# A nanobody against a cyanobacterial DUF433 domain-containing protein

Target sequence, a DUF433 domain-containing protein from Cyanophyceae (possibly one domain of it): MAWSLPQLRDSVLGDRPVITGTRVSVQRVAAWYKMGLNAEAIVERMGNLNLAQVYAALTYYHANRAEIEGYLSN

Starting nanobody (VHH) sequence: QVQLQESGGGLVQAGGSLRLSCAASGSSISNLGMGWYRQAPGKQRELVAVIIDESTFYADSVKGRFTISRDNAKNTVYLQMDSLRPEDTAVYYCNAIDFGGGYTAYWGQGTQVTVSS

In silico complex, binder last:
Amino acid sequence: MAWSLPQLRDSVLGDRPVITGTRVSVQRVAAWYKMGLNAEAIVERMGNLNLAQVYAALTYYHANRAEIEGYLSN
Amino acid sequence: QVQLQESGGGLVQAGGSLRLSCAASGSSISNLGMGWYRQAPGKQRELVAVIIDESTFYADSVKGRFTISRDNAKNTVYLQMDSLRPEDTAVYYCNAIDFGGGYTAYWGQGTQVTVSS
């Protein structure tokens, strides 16, 4: 069992992408990013993510902006 | 449609304090990301403080001196500014982002803070 990068997958309760091994959604990371935080600030803010996980979430966000910004459900 | 109205700016001596208020209407602030940003003459607008739910973030230049907070009952976000310095002189803007509304951003008109030496 080798080390592997975190992967994004849909949430069980919202069909929303989350960072593998956490309860942190891509939407949550994107929210801080849109308020003006860079990746390093998001790592500092979140406390439970590493930089690779934050960049993975932001990469997913940028590749799927309509999807992530369209997750407007409550 | 969210509308934001800032208040509380003014002239203050270095070392003094001010509290800015941002009253929101049209949606509950409990559903919004809220932030304070500032722009000094000749500079780009910069992030000062952000609050999402109960989590906050501060620019390094204001950590330990400024505090963002909210009062959901009054639908208002505050920026308490202590130990003010002349370099804090700027127009301060309140911003809200409605993450449930397609990440729509709303801005107030701004309030002037001037810190004299």

The site on the target was mostly helical. It comprised Gln27, Arg28, Ala30, Ala31, Trp32, Lys34, Met35, Ala41, Glu44, Arg45, Tyr61, Ile68 and Glu69 in helices, with Gly36, Leu37, Tyr71 and Ser73 in loops. The nanobody met it with CDR2, CDR3 and several framework residues.

Every structure and outcome here was computed, and none was measured. Residues are numbered sequentially along each chain, without an antibody numbering scheme. All swaps were in the binder, and each trial was built on and compared with the running best, initially the starting design.

## 1. p.Ile52Ala and p.Glu54Gly

With p.Ile52Ala and p.Glu54Gly in CDR2, the nanobody was predicted to bind far worse. Ile52 had rested against the target's Ala31, Trp32 and Met35, while Glu54 had no lasting contact. The variant could not be placed reliably. Alanine may have left the hydrophobic patch uncovered, or glycine may have loosened the loop.

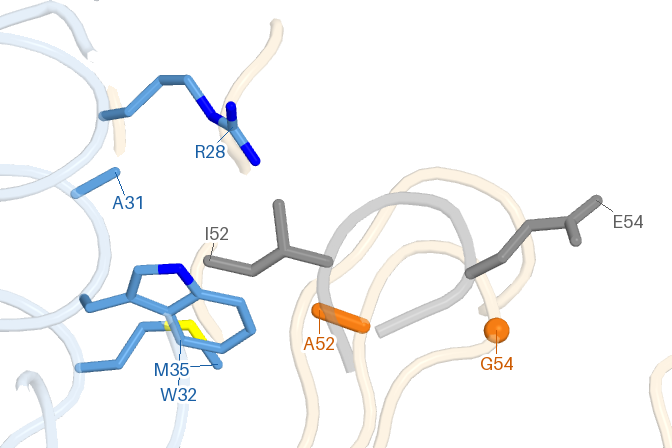
The p.Ile52Ala and p.Glu54Gly swaps near target Arg28, Ala31, Trp32 and Met35, with old side chains gray, new ones orange and target residues blue. Throughout, dashed lines are the polar contacts of just the one model drawn; the description keeps to bonds found in a majority of the models.

## 2. p.Gly101Glu and p.Gly102Pro

The CDR3 pair p.Gly101Glu and p.Gly102Pro was computed to be highly unfavorable. Binder Gly101 had made no stable contact and Gly102 only grazed the target's Glu69, yet no trustworthy complex emerged. Glycine allows backbone angles that proline forbids, so the loop may have lost its shape; the added acid could also have been repelled by Glu69.

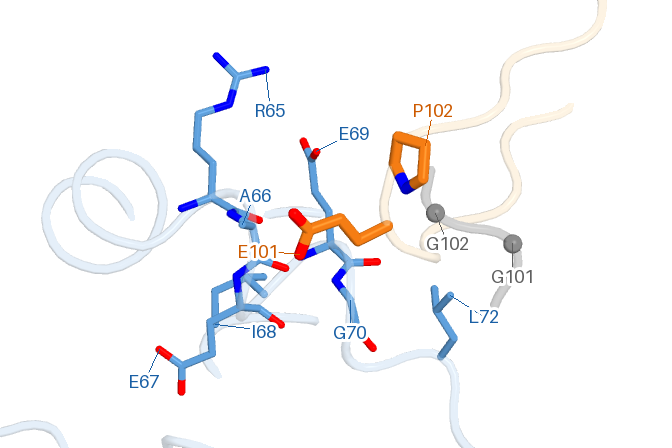
The p.Gly101Glu and p.Gly102Pro swaps, overlaid on the earlier pose, near target Ile68, Glu69 and Gly70.

## 3. p.Gly33Ser and p.Tyr103Asp

Combining p.Gly33Ser in CDR1 with p.Tyr103Asp in CDR3 gave what was expected to be a much weaker binder, of uncertain orientation. Tyr103 had lain against the target's Ala30, Lys34 and Glu69 and hydrogen-bonded to the Gln27 backbone. Aspartate offered little covering surface and shared the charge of Glu69. Serine may also have crowded the spot where Gly33 brushed target Met35.

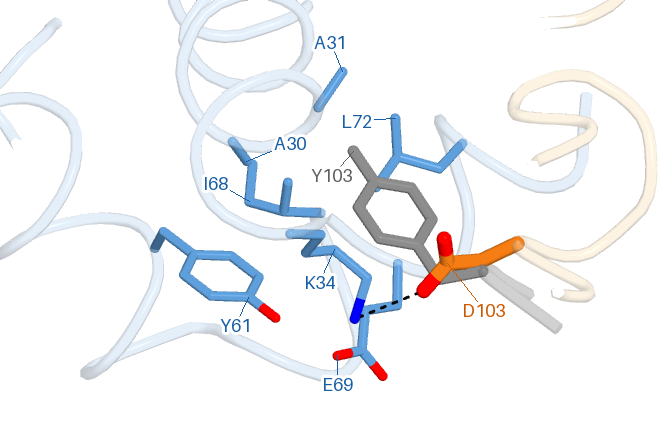
The p.Tyr103Asp swap near target Ala30, Lys34, Tyr61 and Glu69.

## 4. p.Ser55Arg and p.Asn95Leu

After p.Ser55Arg in CDR2 and p.Asn95Leu in CDR3, the design was predicted to bind much worse. Ser55 had sat against the target's Trp32 and hydrogen-bonded to Arg45, whereas Asn95 just reached Met35. The new complex was too uncertain to interpret, but a long positive side chain plausibly fitted poorly near target Arg28 and Arg45.

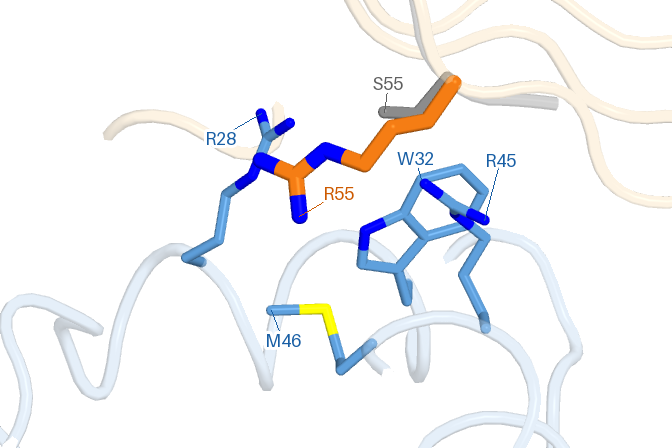
The p.Ser55Arg swap, overlaid on the earlier pose, near target Arg28, Trp32 and Arg45.

## 5. p.Ile52Leu and p.Tyr103Phe

With p.Ile52Leu and p.Tyr103Phe, the nanobody was expected to be a stronger binder. Leu52 kept the target's Ala31 and Trp32 but gave up Met35. Phe103, lacking a hydroxyl, lost the hydrogen bond to the Gln27 backbone, yet its ring lay against Gln27 and Tyr61 as well as Ala30, Lys34 and Glu69. Binder Phe99 also gained a backbone hydrogen bond to target Gln27 and contact with Lys34.

A better-seated CDR3 may explain the gain, although neither swap was tested alone. Both were carried forward in the new running best.

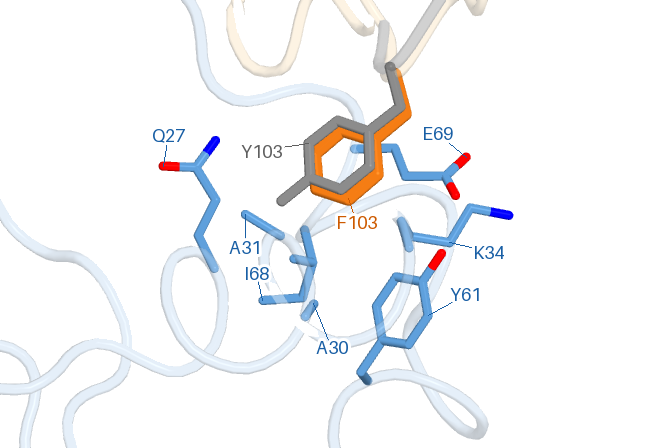
The p.Tyr103Phe swap near target Gln27, Ala30, Lys34, Tyr61 and Glu69.

## 6. p.Leu52His, p.Gly100Ile and p.Phe103Trp

Together, p.Leu52His, p.Gly100Ile and p.Phe103Trp were computed to be unfavorable. The more polar His52 traded the target's Ala31 for Met35 while keeping Trp32. Ile100 lost the backbone-to-backbone hydrogen bond that Gly100 had made with target Ser73, and binder Phe99 lost its new links to Gln27 and Lys34. Trp103 added target Ala31, but the disturbances elsewhere apparently outweighed it.

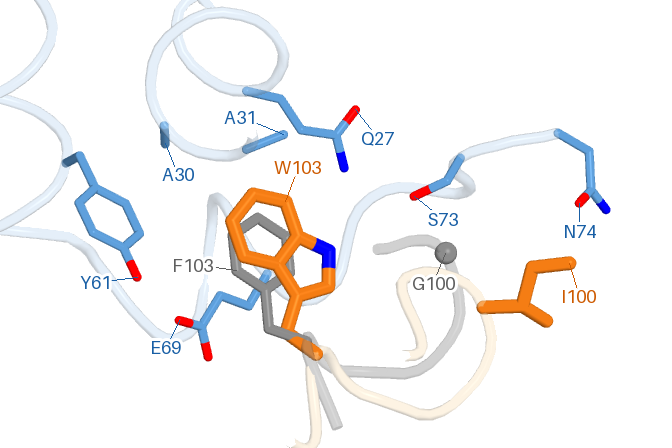
The p.Phe103Trp and p.Gly100Ile swaps near target Gln27, Ala31, Tyr61 and Ser73.

## 7. p.Ser28Thr, p.Leu32Tyr and p.Phe103Trp

The variant carrying p.Ser28Thr, p.Leu32Tyr and p.Phe103Trp was predicted to bind better. Neither CDR1 position held a steady contact before or after. Trp103 kept all the phenylalanine's partners and extended to the target's Ala31 and Ile68. The gain came despite binder Phe99 losing its backbone hydrogen bond to Gln27, and binder Asp60 approaching the similarly charged target Glu44.

The broad indole probably covered this largely nonpolar surface more fully, though indirect help from CDR1 could not be excluded. All three swaps entered the running best.

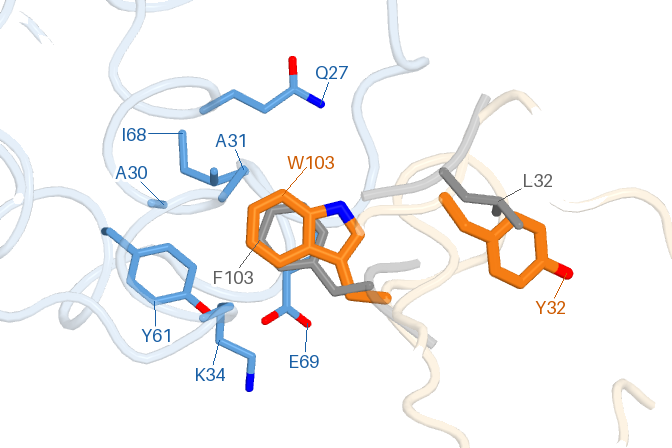
The p.Phe103Trp and p.Leu32Tyr swaps, with target Ala30, Ala31, Lys34, Tyr61 and Ile68.

## 8. p.Asn95Asp and p.Phe99Ile

Introducing p.Asn95Asp and p.Phe99Ile was computed to be strongly unfavorable. Asp95 lost a faint contact with the target's Met35. Ile99 kept Ala31, Lys34 and Met35 and reached Leu72, but lost the backbone hydrogen bond to Ser73. Binder Tyr37 also lost its packing against Met35, Ile97 its contact with Lys34, and Asp53 its salt bridge to Arg28. Such scattered losses suggested that the whole interface had shifted.

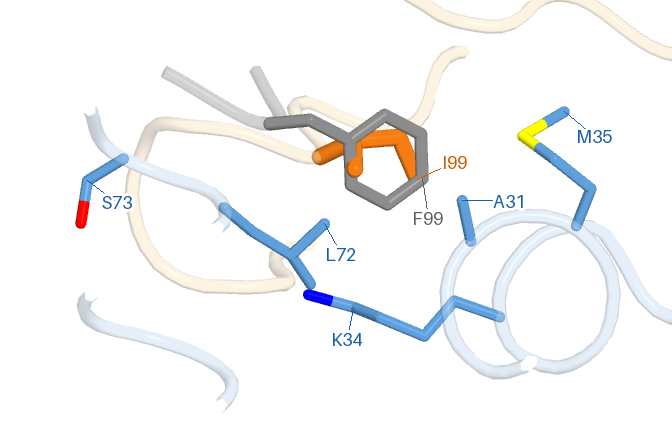
The p.Phe99Ile swap near target Ala31, Lys34, Met35, Leu72 and Ser73.

## 9. p.Leu52Gln and p.Thr56Val

The CDR2 swaps p.Leu52Gln and p.Thr56Val were expected to yield a weaker binder. Polar Gln52 stayed against the target's Trp32 but left Ala31. Val56 only skimmed target Arg45, to which Thr56 had made a backbone hydrogen bond. Valine has the same backbone groups, so that loss probably reflected a small movement of the loop.

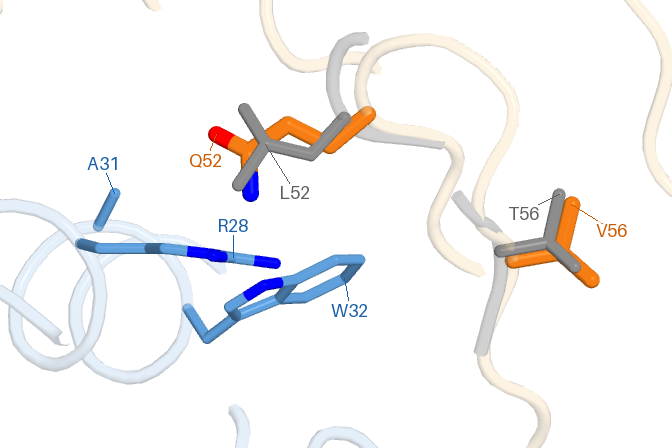
The p.Leu52Gln and p.Thr56Val swaps, with target Arg28, Ala31 and Trp32.

## 10. p.Ser55Gln, p.Thr56Glu and p.Phe57Met

With p.Ser55Gln, p.Thr56Glu and p.Phe57Met, the design was predicted to bind worse. Gln55 lay against the target's Trp32 and Arg45, its hydrogen bond moving from Arg45 to Arg28. Glu56 preserved the backbone bond to Arg45 without adding a salt bridge. Met57 touched only target Leu37, where phenylalanine had also covered Ala41 and Arg45, making the missing ring a plausible cause.

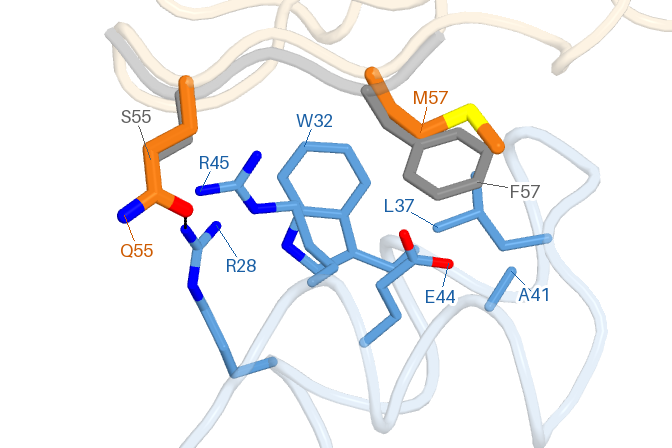
The p.Phe57Met and p.Ser55Gln swaps near target Arg28, Trp32, Leu37, Ala41 and Arg45.

## 11. p.Asp53His and p.Trp103Arg

Pairing p.Asp53His with p.Trp103Arg was expected to give a far weaker binder, and the modelling settled on no clear arrangement. Histidine removed the negative charge that had paired with the target's Arg28. Arginine replaced a broad ring with a flexible cation near target Lys34, and any attraction to Glu69 apparently could not compensate.

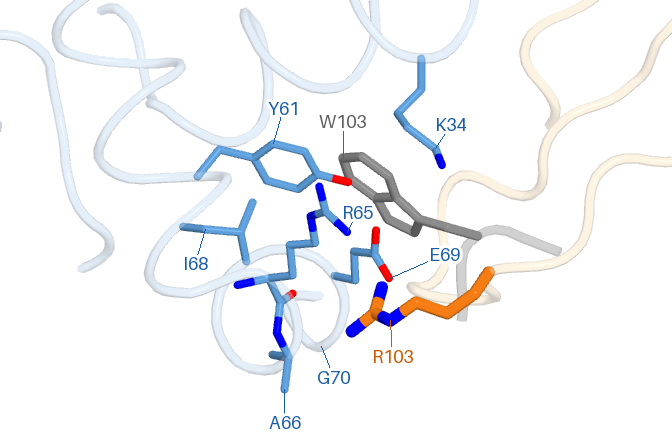
The p.Trp103Arg swap, overlaid on the earlier pose, near target Lys34, Tyr61, Ile68 and Glu69.

## 12. p.Gly33Val and p.Gly102Lys

The swaps p.Gly33Val and p.Gly102Lys were computed to be very unfavorable. The glycines had made only glancing contacts, with the target's Met35 and Glu69 respectively, and the variant found no dependable placement. Those contacts explained little; the glycines may have mattered for the space they left or the backbone shapes they allowed.

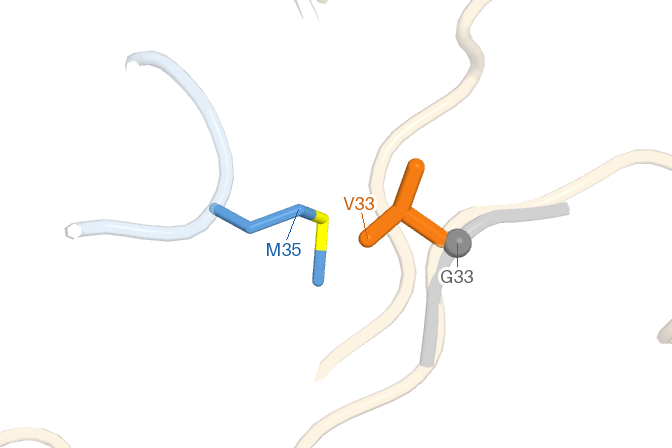
The p.Gly33Val swap, overlaid on the earlier pose, beside target Met35.

## 13. p.Asn95His, p.Phe99Pro and p.Trp103Leu

A CDR3 bearing p.Asn95His, p.Phe99Pro and p.Trp103Leu was predicted to bind far worse, leaving the geometry unresolved. The rings of Phe99 and Trp103, which had both covered the target's Ala31 and Lys34, disappeared together. Proline also constrained the loop, and histidine added bulk near target Met35. Any of these could have contributed.

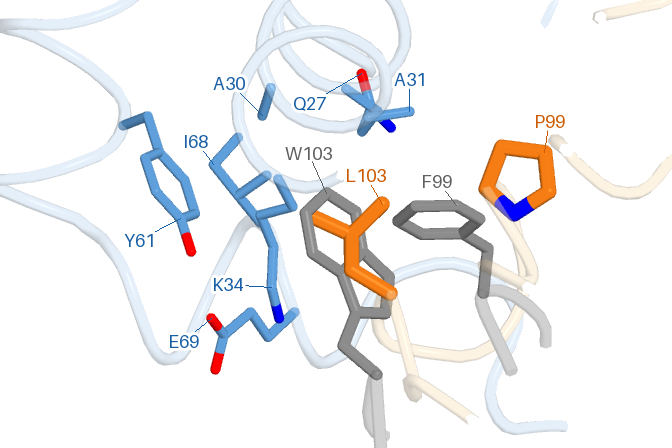
The p.Trp103Leu and p.Phe99Pro swaps near target Ala30, Ala31, Lys34 and Tyr61.

## 14. p.Leu52Asp and p.Phe99Asn

With p.Leu52Asp and p.Phe99Asn, a much weaker binder was expected. Leu52 and Phe99 had between them covered the target's Ala31, Trp32, Lys34 and Met35. No convincing complex remained, plausibly because short polar side chains pay to shed water and gain little from a hydrophobic surface.

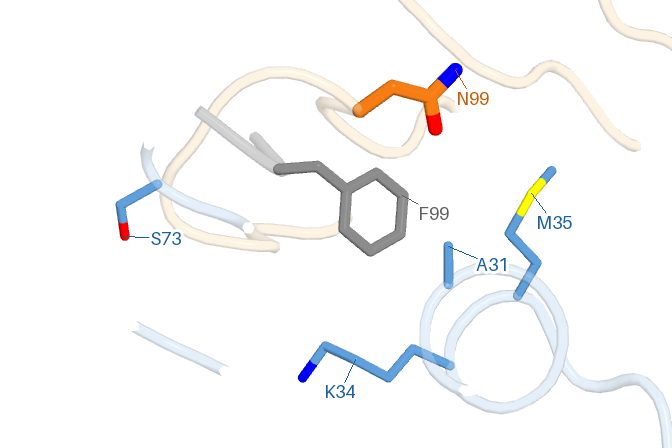
The p.Phe99Asn swap near target Ala31, Lys34, Met35 and Ser73.

## 15. p.Gly33Ser and p.Gly35Lys

In CDR1, p.Gly33Ser with p.Gly35Lys was computed to be highly unfavorable. Both binder glycines had lightly touched the target's Met35, and the variant could not be positioned with confidence. The new side chains may have filled the space that the methionine needed, with lysine also bringing a charge into nonpolar surroundings.

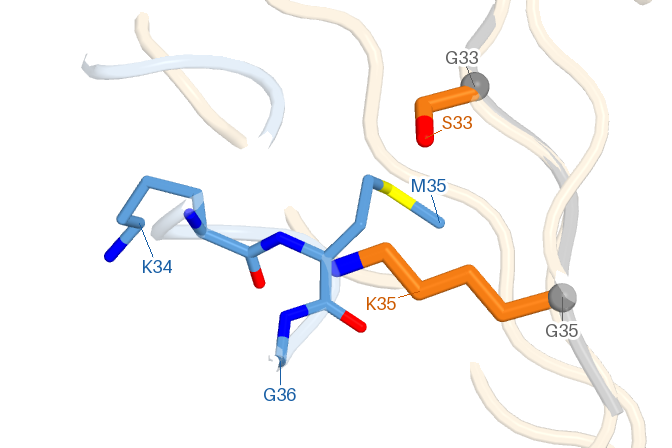
The p.Gly35Lys and p.Gly33Ser swaps, overlaid on the earlier pose, near target Lys34, Met35 and Gly36.

## 16. p.Phe57Tyr, p.Ile97His and p.Phe99Tyr

The combination of p.Phe57Tyr, p.Ile97His and p.Phe99Tyr was predicted to bind much worse. Tyr57 kept its partners and added the target's Trp32, and His97 still met Lys34 and Met35. Tyr99, however, retained only Ala31, losing Lys34, Met35 and the backbone bond to Ser73, while binder Trp103 lost target Tyr61. Added polarity at binder position 97 or 99 may have unseated CDR3.

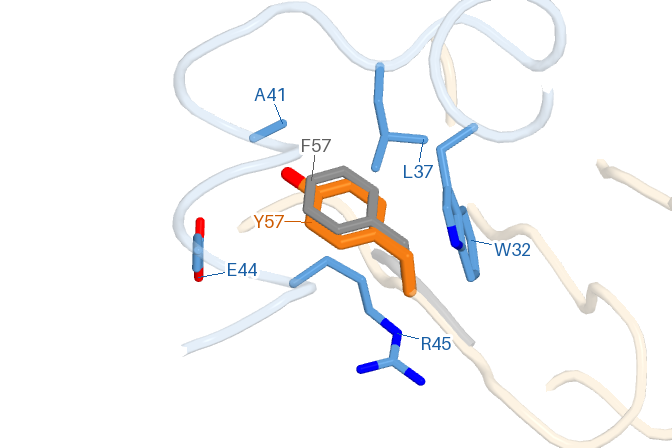
The p.Phe57Tyr swap near target Trp32, Leu37, Ala41 and Arg45.

## 17. p.Gly33Asp, p.Ile97Met and p.Gly102Ala

Making p.Gly33Asp, p.Ile97Met and p.Gly102Ala was expected to produce a far weaker binder, with no well-defined binding mode. Aspartate put bulk and charge near the target's Met35. Methionine replaced the branched side chain that had rested on Lys34 and Met35, and alanine reduced the freedom of CDR3. Their effects could not be separated.

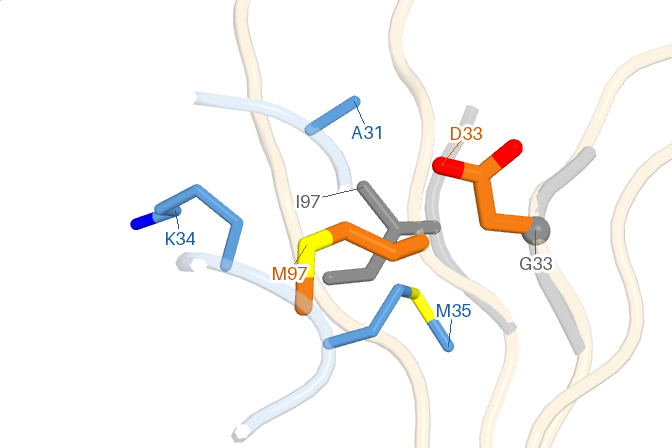
The p.Ile97Met and p.Gly33Asp swaps, overlaid on the earlier pose, near target Ala31, Lys34 and Met35.

## 18. p.Phe57Leu, p.Ile97Leu and p.Trp103Phe

The set p.Phe57Leu, p.Ile97Leu and p.Trp103Phe was computed to be strongly unfavorable, and gave no reliable model of the complex. All three positions stayed hydrophobic, and Phe103 had served in an earlier running best. Shrinking or reshaping side chains over the target's Leu37, Met35 and Tyr61 at once probably cost too much fit.

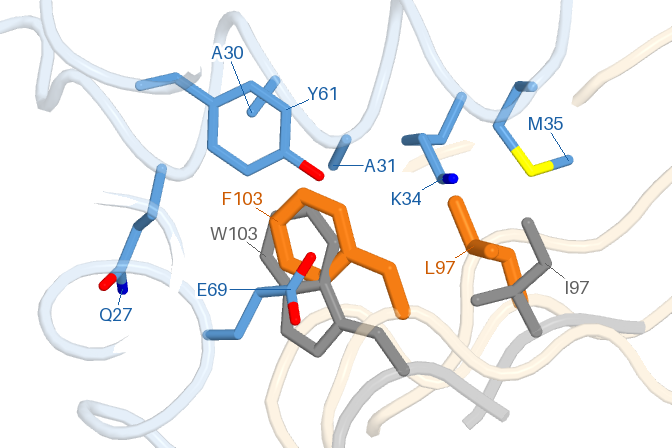
The p.Trp103Phe and p.Ile97Leu swaps near target Ala31, Lys34, Met35 and Tyr61.

## 19. p.Gly33Ala and p.Trp103Glu

With p.Gly33Ala and p.Trp103Glu, the nanobody was predicted to bind far worse, and its position was uncertain. Glutamate removed the indole and brought negative charge toward the target's Glu69, much as aspartate had in trial 3. Even alanine's methyl group may have crowded target Met35.

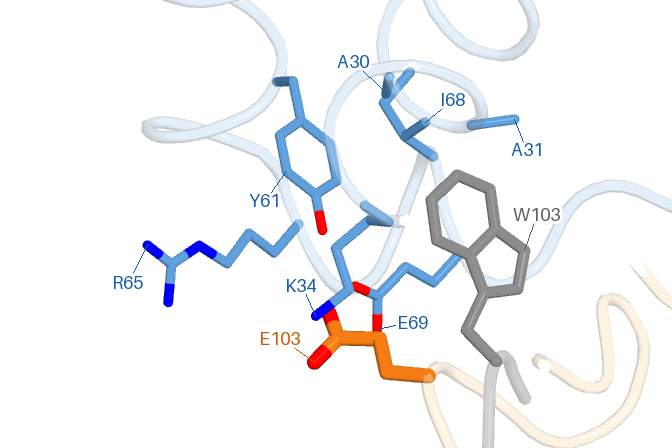
The p.Trp103Glu swap, overlaid on the earlier pose, near target Lys34, Tyr61, Ile68 and Glu69.

## The resulting design

The best design overall came from trial 7 and differed from the start by p.Ser28Thr, p.Leu32Tyr, p.Ile52Leu and p.Tyr103Trp. It was predicted to bind far better than the starting nanobody, with moderate confidence in the modelled interface.

Final sequence: QVQLQESGGGLVQAGGSLRLSCAASGSTISNYGMGWYRQAPGKQRELVAVILDESTFYADSVKGRFTISRDNAKNTVYLQMDSLRPEDTAVYYCNAIDFGGGWTAYWGQGTQVTVSS

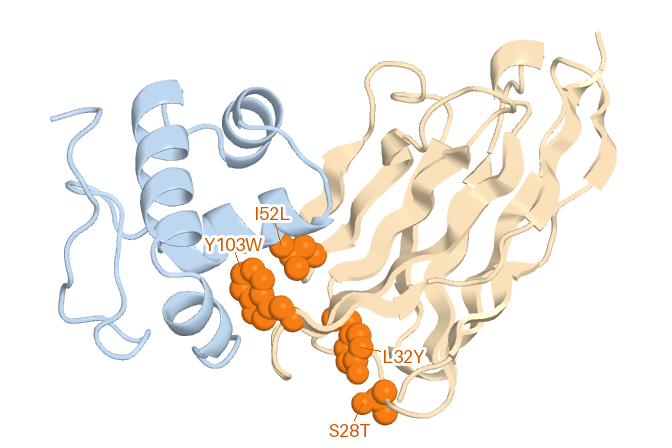
The whole final complex, with the target pale blue, the binder pale orange and side chains that differ from the start as orange spheres.

## What this target wants from a binder

The predictions favored close hydrophobic cover of the target helix bearing Ala31, Trp32 and Met35. In CDR3, that meant a large aromatic at 103, with tryptophan reaching Tyr61 and Ile68, alongside Phe99 and Ile97 over Lys34 and Met35. In CDR2, it meant an aliphatic side chain such as leucine at 52, Val50 against Trp32 and Met35, and Phe57 across Leu37, Ala41 and Arg45. Framework Tyr37 and Leu47, never varied, met target Met35, Gly36 and Leu37.

The favored polar contacts joined binder Asp53 to target Arg28, Ser55 and the Thr56 backbone to Arg45, and the Phe99 and Gly100 backbones to Ser73.

The predictions disfavored designs with charged or small side chains at binder position 103, polar ones at 52 or 99, or arginine at 55. Every variant that replaced a binder glycine at 33, 35 or 100 to 102 also fared worse, even where the glycine had scarcely met the target. Because swaps always came in groups, these preferences were inferences from combinations, and none was established for a single residue.